Redesigning a nanobody against the anti-sigma 70 protein of T4-like phages

The target is the anti-sigma 70 protein from the Straboviridae, the family of T4-like bacteriophages; this small protein binds the host's sigma 70 factor and helps redirect transcription to phage genes. The sequence used may be one domain of it.

Target sequence: MLEDIRDIFAVVSILIKFEREDIFQNPNLFIEFLNELGFRSNGRALTRQNFTKMIQSLSEADKTEMIEEFNEGHKAIYAMIEMHTNRG

The binder is a nanobody, a single antibody domain that usually makes contact through three loops, CDR1 to CDR3. Residues in both proteins are numbered sequentially along the chains shown.

Starting nanobody: EVQLQESGGGLVQAGGSLRLSCAASGSSISNLNMGWYRQAPGKQREVVAVIFRNGLTLYVDSVKGRFTISRDNAKNTVYLQMNSLKPEDTAVYYCNVIFNRYARGTEWGKGTLVTVSS

Computed backbone of the complex, before any changes:
Amino acid sequence: MLEDIRDIFAVVSILIKFEREDIFQNPNLFIEFLNELGFRSNGRALTRQNFTKMIQSLSEADKTEMIEEFNEGHKAIYAMIEMHTNRG
Amino acid sequence: EVQLQESGGGLVQAGGSLRLSCAASGSSISNLNMGWYRQAPGKQREVVAVIFRNGLTLYVDSVKGRFTISRDNAKNTVYLQMNSLKPEDTAVYYCNVIFNRYARGTEWGKGTLVTVSS
């Protein structure tokens, strides 16, 4: 859901504001951090796969809104997704 | 839904201390991400400290080392211990849930005024 995605971007923006980028530099650790905070996908625990699919499902209009509202968080989330899908 | 009531504000001289309380009712705060915010006259409300559901605490630089956020689940209360207070800490302080769009009925309270005189 878009509201949950907005909250995830807000988490990253807060972590950047508080100088705790270490928490989202490792995608697996960040996914577990989000699960600890109560985030879910369709009622199920977040995984690297369903998290990536959820973020990639944003429309271009919603993506533009996320860039405008959460510029640094947007960059961090999309960089993390690139790492997630990189086979090497 | 959770209802929140702030208390503990007052007038204090610079260098003094206050402990703010955020008493919750309606549901347990143990599974919520909670924050303290403040609003100085003519300024936007800003987050100053957060305590995440998993226990992690974070502080903005201007209060780090002076303020401590904590939670007492048995009392269903979040605290903000404020030490070494400065005139620039003068504001109305509010508590609220962060990042939980499903915590319905969580509205801003009246806040509690903290005035720090020089």
């Amino acid at each position: 859901m878009l509201e949950d995605i907005r909250d995830i971007f807000a988490v990253v923006s807060i972590l950047i504001k508080f100088e705790r980028e270490d928490i989202f530099q490792n995608p697996n650790l960040f996914i577990e951090f989000l699960n600890e905070l109560g985030f879910r996908s369709n009622g199920r625990a977040l995984t690297r796969q369903n998290f990536t699919k959820m973020i990639q499902s944003l429309s271009e209009a919603d993506k533009t809104e996320m860039i405008e509202e959460f510029n640094e968080g947007h960059k961090a989330i999309y960089a993390m997704i690139e790492m997630h899908t990189n086979r090497g | 839904e959770v209802q929140l009531q702030e208390s503990g504000g007052g007038l204090v001289q610079a260098g003094g201390s206050l402990r703010l309380s955020c008493a919750a009712s309606g549901s347990s705060i143990s599974n919520l991400n909670m924050g303290w915010y403040r609003q100085a006259p003519g300024k936007q409300r800003e987050v100053v400290a957060v305590i995440f559901r998993n226990g992690l605490t974070l502080y903005v630089d201007s209060v780090k080392g002076r303020f401590t956020i904590s939670r007492d689940n048995a009392k269903n209360t979040v605290y903000l211990q404020m030490n070494s207070l400065k005139p620039e800490d003068t504001a109305v302080y509010y508590c609220n849930v962060i990042f939980n769009r499903y915590a319905r009925g969580t509205e801003w309270g009246k806040g509690t005024l903290v005035t720090v005189s020089s």

The site on the target is mostly helical. Its centre is greasy, with Ala10, Val11, Ile14, Leu15, Phe18, Ile23, Phe33 and Leu37. Around this lie charged residues: Glu3, Asp4, Asp7 and Glu36 are acidic, Lys17 and Arg20 basic. Glu19, Arg20, Gly38 and Phe39 sit in loops.

In the starting model, the binder's CDR2 covered much of this surface. Phe52 lay against target Phe33 and Leu37, Leu56 against Phe33, and Leu58 against Phe18 and Arg20, while Asn54 hydrogen-bonded to Glu36. Framework residues Val47 and Val60 touched Phe18, and Asp61 sat near Glu19, a like charge. From CDR3, Phe99 reached Ala10, Val11 and Ile14.

Structures and outcomes alike were computed, not measured, so whether any of these designs really binds is unknown.

1. Trial 1 made R53I + Y59H, both in CDR2, on the starting design. The pair was predicted to strengthen binding and became the running best. Arg53 had lain against target Leu37, and Ile53 kept that contact; a non-polar side chain plausibly suits a leucine better than a charged one. Residue 59 only grazed Phe18 before and after. Elsewhere, the binder's Arg101 gained a salt bridge with Asp4. The two mutations were not separated.

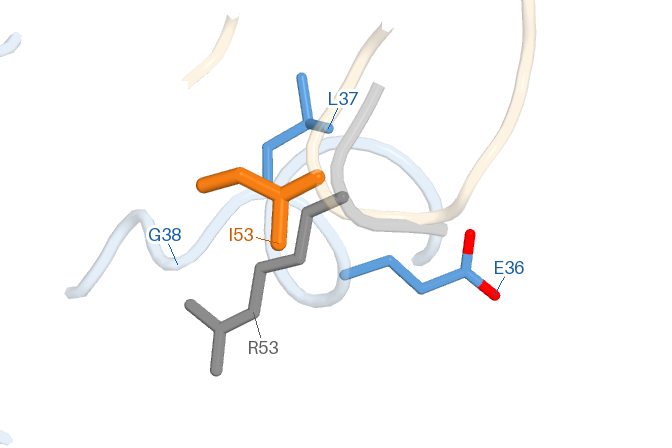
R53I in close-up, with the old side chain gray, the new one orange and target residues Glu36, Leu37 and Gly38 blue. Only one of the repeated predictions is pictured each time, with dashes for its possible hydrogen bonds; a bond that most other predictions lack is treated as absent in the text.

2. Trial 2 combined L58R in CDR2 with F99I in CDR3. The double mutant was a far poorer predicted binder, and the running best stood. Leu58 had rested on target Phe18 and Arg20, and Phe99 on Asp7, Ala10, Val11 and Ile14. The variant had no reliable predicted placement on the target, so its new contacts cannot be read. One likely problem is that Arg58 would bring a positive charge towards Arg20, which is also positive.

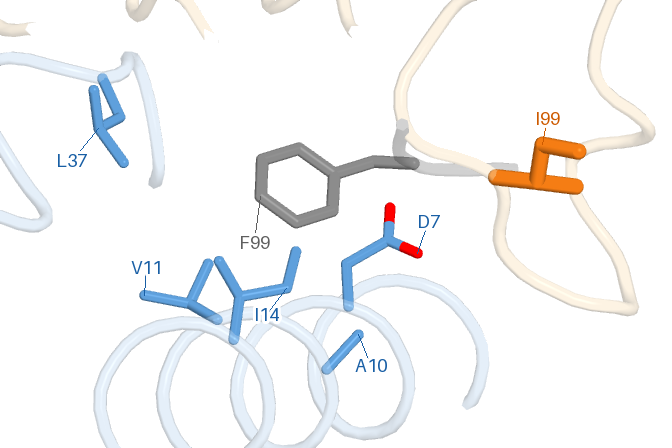
F99I, laid onto the earlier design's pose, beside target residues Asp7, Ala10, Val11, Ile14 and Leu37.

3. Trial 3 made F52E + L56V in CDR2 and F99L in CDR3. Together they were predicted to weaken binding severely, and the running best was kept. Phe52 had covered target Phe33 and Leu37, Leu56 had touched Phe33, and Phe99 had held its place against Asp7, Ala10, Val11 and Ile14. Again the model gave no dependable arrangement of the complex. F52E is a reasonable suspect, since it would put a negative charge against two greasy residues, but the trial could not isolate it.

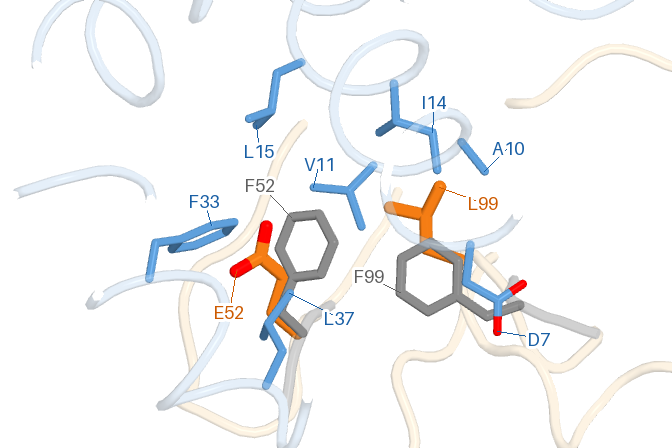
F99L and F52E, laid onto the earlier design's pose, near target residues Asp7, Ala10, Val11, Ile14, Leu15, Phe33 and Leu37.

4. Trial 4 paired I53K with L58F, both in CDR2. The combination was predicted to be very harmful, so it was not carried forward. Ile53 had sat against target Leu37 and Leu58 against Phe18 and Arg20; how the replacements would sit could not be modelled with confidence. Phenylalanine is as greasy as leucine but bulkier, so lack of room at position 58 is one possible reason.

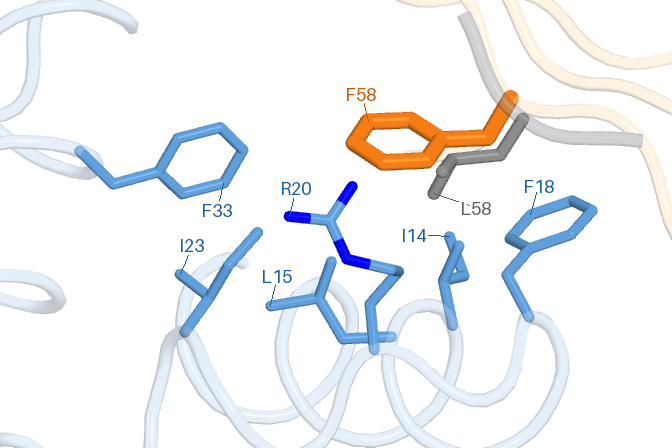
L58F in close-up, with target residues Ile14, Leu15, Phe18, Arg20, Ile23 and Phe33.

5. Trial 5 kept to CDR2 with N54F + L58F. This pair, too, was predicted to destabilize the complex badly, leaving the running best in place. Asn54 had hydrogen-bonded to target Glu36 and packed against it, while Leu58 had covered Phe18 and Arg20. No trustworthy pose emerged for the variant. A phenylalanine side chain cannot hydrogen-bond to Glu36 as asparagine can, which may account for part of the loss.

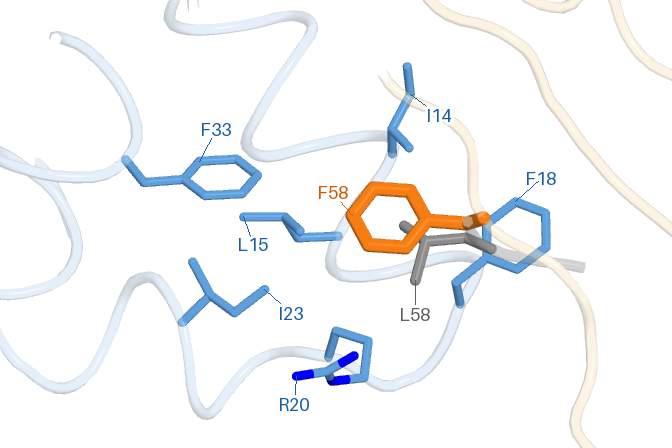
L58F in close-up, shown with target residues Ile14, Leu15, Phe18, Arg20, Ile23 and Phe33.

6. Trial 6 joined N33Y in CDR1 to V50L in CDR2. The result was a much poorer predicted binder, and the running best did not change. Asn33 had only brushed target Leu37, whereas Val50 had packed on Phe18. The variant's position on the target was too uncertain to interpret. Both new side chains are larger, Tyr33 especially, so crowding is a plausible but untested explanation.

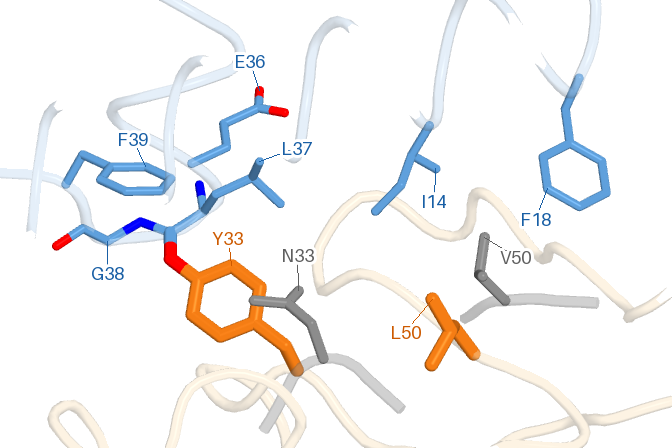
N33Y and V50L in close-up, with target residues Ile14, Phe18, Glu36, Leu37, Gly38 and Phe39.

7. Trial 7 changed two neighbours in CDR3, F99L + N100R. The pair was predicted to be helpful and became the new running best. Phe99 had packed on target Asp7, Ala10, Val11 and Ile14; Leu99 rested on Asp7, Val11 and Phe39. Residue 100 kept the hydrogen bond from its backbone to Asp7, though Arg100 now lay against Arg6, a like charge. Leucine probably served because it is still non-polar. F99L had also been part of the failed trial 3, so it was evidently not enough to explain that failure.

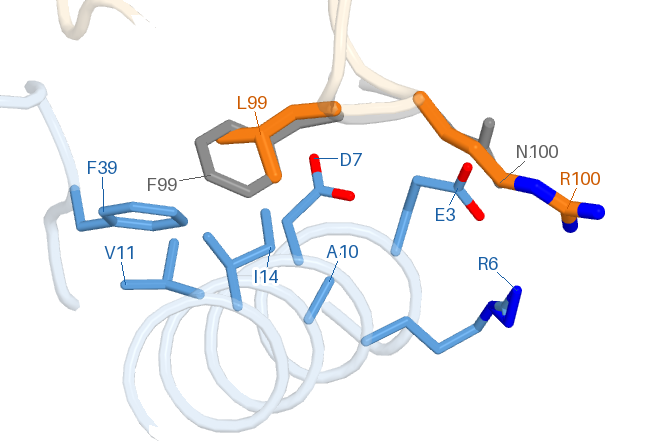
F99L and N100R in close-up, with target residues Glu3, Arg6, Asp7, Ala10, Val11, Ile14 and Phe39.

8. Trial 8 put N54H in CDR2 together with R101E in CDR3. It was predicted to weaken binding by a wide margin, and the running best was retained. Asn54 had bonded to target Glu36 and also touched Leu37. Arg101 had formed a salt bridge with Asp4, a backbone hydrogen bond to Asp7 and a contact with Phe39. No usable pose was predicted. Glu101 would replace an attraction to Asp4 with a repulsion, a likely contributor to the loss.

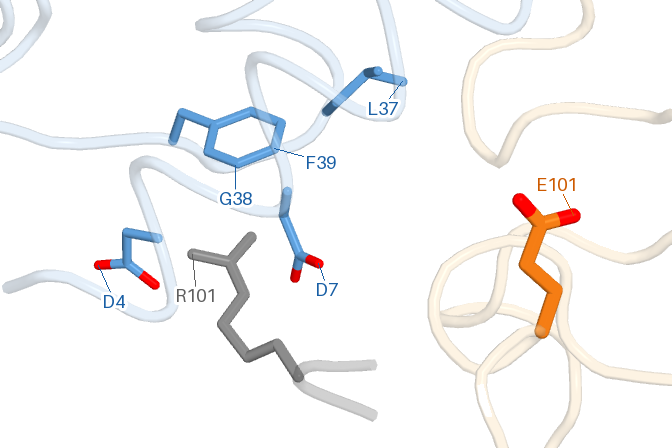
R101E, laid onto the earlier design's pose, with target residues Asp4, Asp7, Leu37, Gly38 and Phe39.

9. Trial 9 introduced two tyrosines into CDR2, L56Y + L58Y. The double mutant was predicted to be strongly harmful and was dropped. Leu56 had packed on target Phe33, and Leu58 on Phe18 and Arg20. As the complex could not be placed confidently, the fate of those contacts is unknown. Tyrosine is larger than leucine and carries a polar hydroxyl, either of which may have fitted this greasy surface badly.

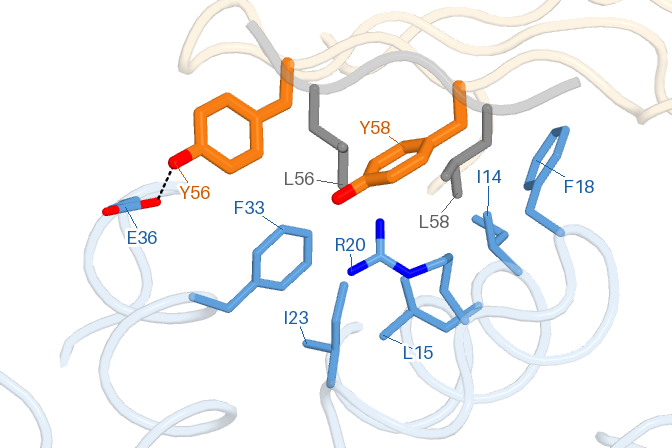
L58Y and L56Y in close-up, with target residues Ile14, Leu15, Phe18, Arg20, Ile23, Phe33 and Glu36.

10. Trial 10 made I29V in CDR1 and T57A + H59L in CDR2. The three together gave a better predicted binder, which became the running best. Residues 29 and 57 had no lasting contact with the target before or after, and residue 59 still did no more than skim Phe18. The contacts therefore do not explain the gain, and it cannot be assigned to any one mutation.

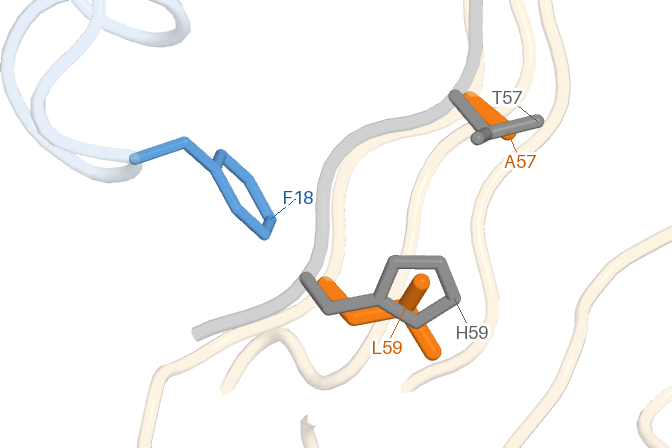
H59L and T57A in close-up, with target residue Phe18.

11. Trial 11 made Y102G + T106A, both in CDR3. The pair was predicted to stabilize the complex and was carried forward as the running best. Neither position held a steady contact with the target in either version. The one recorded change was next door, where the binder's Arg101 now also packed on Asp7. Exchanging tyrosine for glycine may have let the loop settle differently, but the contacts offer only thin support for that.

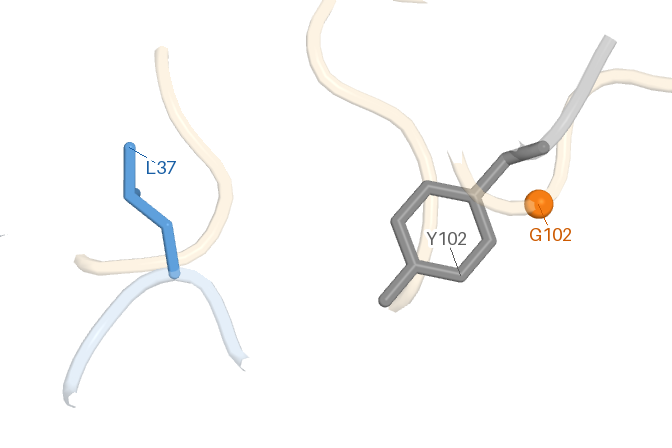
Y102G in close-up, with target residue Leu37.

12. Trial 12 combined N33V in CDR1 with N54D in CDR2. Binding was predicted to be far weaker, so the running best remained. This time the pose could be read. Asn54 had bonded to target Glu36 and packed on it and Leu37; Asp54 instead sat near Glu36 as a like charge, and that repulsion probably hurt. Val33 brushed Leu37 just as Asn33 had. Phe52 lost Ile14, while Arg101 gained a side-chain hydrogen bond to the backbone of Leu37 and a contact with Gly38, which evidently did not compensate.

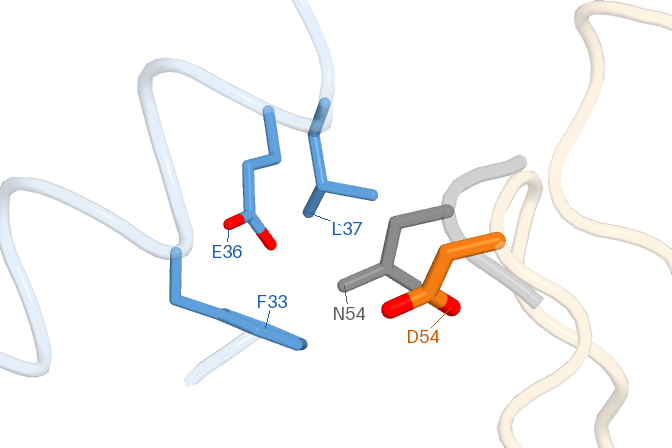
N54D in close-up, with target residues Phe33, Glu36 and Leu37.

13. Trial 13 tested I53R, which restored the original CDR2 residue, alongside L99G in CDR3. The variant was a poorer predicted binder and was set aside. Arg53 still packed on target Leu37, but Gly99 merely grazed Asp7 and Ala10, where Leu99 had covered Asp7, Ala10 and Val11. With no side chain, glycine probably left that surface poorly filled. Arg101 also lost its salt bridge with Asp4, and Arg100 its contact with Glu3. Asn33 gained a hydrogen bond to the backbone of Leu37, and Phe52 exchanged Ile14 for Val11.

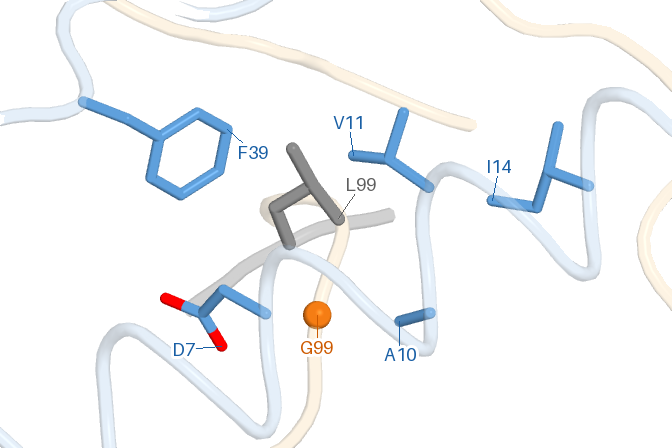
L99G in close-up, with target residues Asp7, Ala10, Val11, Ile14 and Phe39.

14. Trial 14 made N33D in CDR1 and V50Y in CDR2. The two were predicted to be harmful together, and the running best was unchanged. Tyr50 kept target Phe18 and added Ile14, while Asp33 touched Leu37 as lightly as Asn33 had. Yet Val47 lost both Lys17 and Phe18, and Phe52 lost Phe33. The much larger side chain at position 50 may have pushed these neighbours away. Arg101 gained a hydrogen bond to the backbone of Leu37.

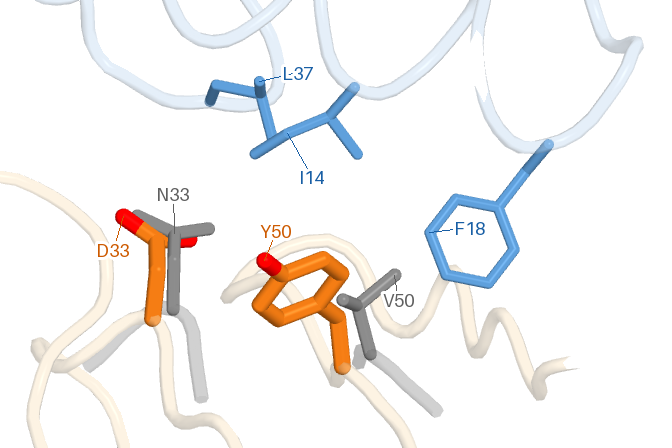
V50Y and N33D in close-up, with target residues Ile14, Phe18 and Leu37.

15. Trial 15 spread three mutations over two loops: F52Y + L59R in CDR2 and R100M in CDR3. The set was predicted to destabilize the complex heavily and went no further. Tyr52 kept target Phe33 and Leu37 but lost Ile14, perhaps because its hydroxyl suits a greasy patch less well. Met100 gave up the contact with Glu3 and the backbone hydrogen bond to Asp7, and Arg101 no longer packed on Asp7. Arg59 still only skimmed Phe18. The share of each mutation is unknown.

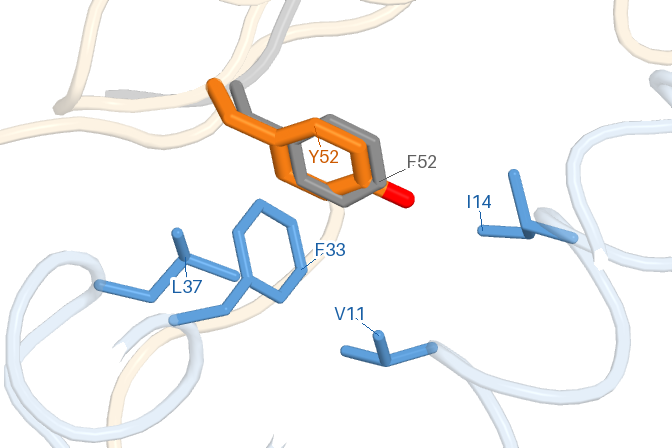
F52Y in close-up, with target residues Val11, Ile14, Phe33 and Leu37.

16. Trial 16 placed two serines in CDR3, L99S + R100S. The variant was predicted to bind far less well, and the running best held. Ser99 kept target Asp7 but lost Ala10 and Val11, as might be expected of a small, polar side chain. Ser100 lost Glu3 and the backbone bond to Asp7, and Arg101 lost both its salt bridge with Asp4 and its own backbone bond to Asp7. New contacts from Asn33 to Leu37 and from Phe52 to Val11 did not make up for this.

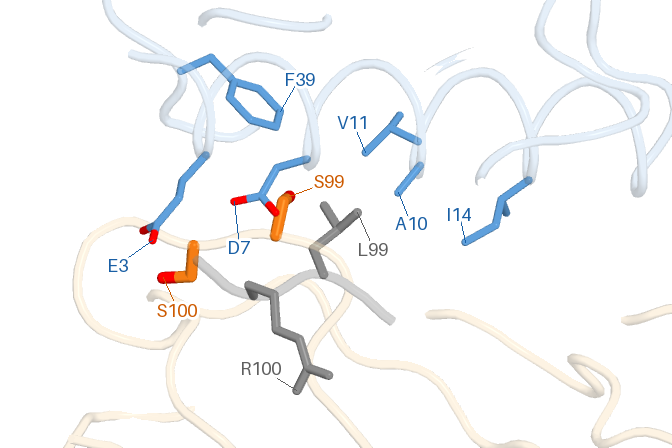
L99S and R100S in close-up, with target residues Glu3, Asp7, Ala10, Val11, Ile14 and Phe39.

17. Trial 17 joined L56F in CDR2 to R100A in CDR3. The pair was predicted to be harmless, with binding about the same, and the running best was kept. Phe56 held on to target Phe33 and added Ile23. Ala100 retained both the contact with Glu3 and the hydrogen bond to Asp7. That bond comes from the binder's backbone, so it need not depend on the arginine side chain.

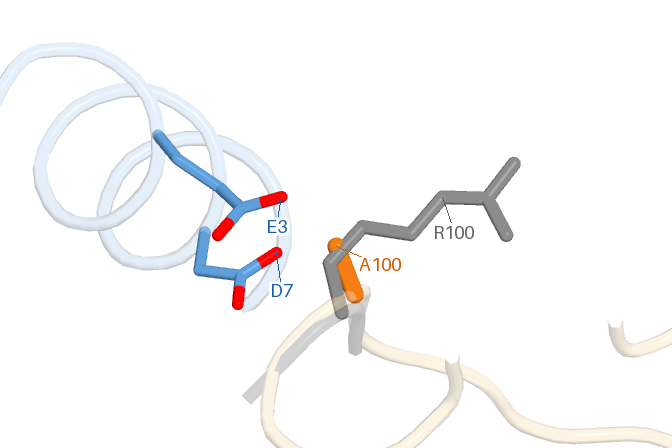
R100A in close-up, with target residues Glu3 and Asp7.

18. Trial 18 made I98L + L99G, adjacent in CDR3. This was a far poorer predicted binder, and the running best stayed as it was. Ile98 had packed on target Ile14, but Leu98 made no steady contact; Gly99 just grazed Asp7, again probably for want of a side chain. Arg101 lost its salt bridge with Asp4 and its backbone bond to Asp7, while Arg104 came near Arg6, a like charge. Phe52 moved from Ile14 to Val11 and Leu15.

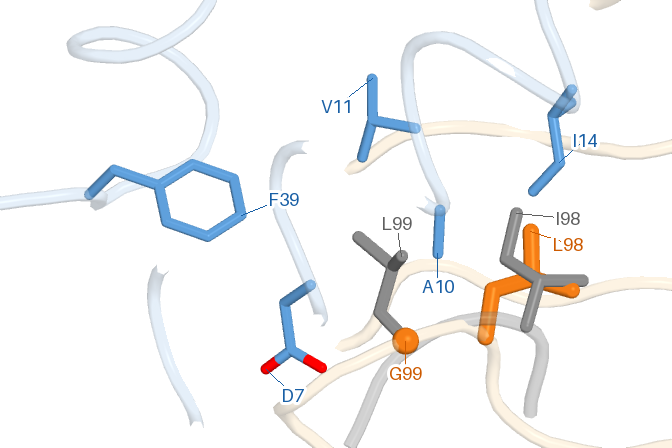
L99G and I98L in close-up, with target residues Asp7, Ala10, Val11, Ile14 and Phe39.

The overall best was the design from trial 11, predicted to bind far more strongly than the start. It carries I29V, R53I, T57A, Y59L, F99L, N100R, Y102G and T106A.

Final nanobody: EVQLQESGGGLVQAGGSLRLSCAASGSSVSNLNMGWYRQAPGKQREVVAVIFINGLALLVDSVKGRFTISRDNAKNTVYLQMNSLKPEDTAVYYCNVILRRGARGAEWGKGTLVTVSS

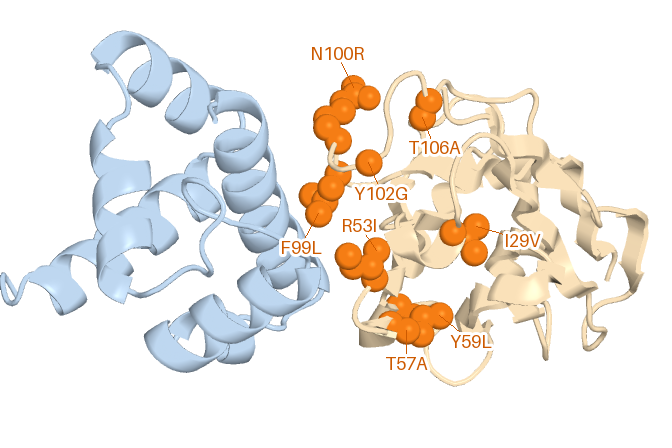
The whole final complex, with the target pale blue, the binder pale orange and the side chains that differ from the start shown as orange spheres.

What this target wants from a binder, as far as the predictions go, is a greasy centre with a few well-placed polar contacts at its edge. In CDR2, they favor Phe52 over target Ile14, Phe33 and Leu37, and a non-polar residue at 56 against Phe33, where leucine and phenylalanine both appeared acceptable. Leu58, over Phe18 and Arg20, is best left alone: arginine, phenylalanine and tyrosine all appeared in failed designs, though always with a partner mutation. Val50 is also safer kept. At 53, isoleucine was part of an improvement, but arginine made the same contact, so the preference is tentative.

In CDR3, position 99 calls for a non-polar side chain with some bulk. Leucine is the choice the predictions support, while glycine and serine lost contact there. Ile98 appears worth keeping against Ile14. At 100, the side chain seems to matter less than the backbone bond to Asp7, since alanine was tolerated.

The polar edge depends on Asn54, which bonds to Glu36, and Arg101, which pairs with Asp4. The predictions advise against acidic residues at either position, where they would face acidic target residues. They also warn against placing charge in the greasy centre or forcing bulk into positions 50 and 58. Most mutations were tried in combination, so these are leanings to test one at a time, not settled rules.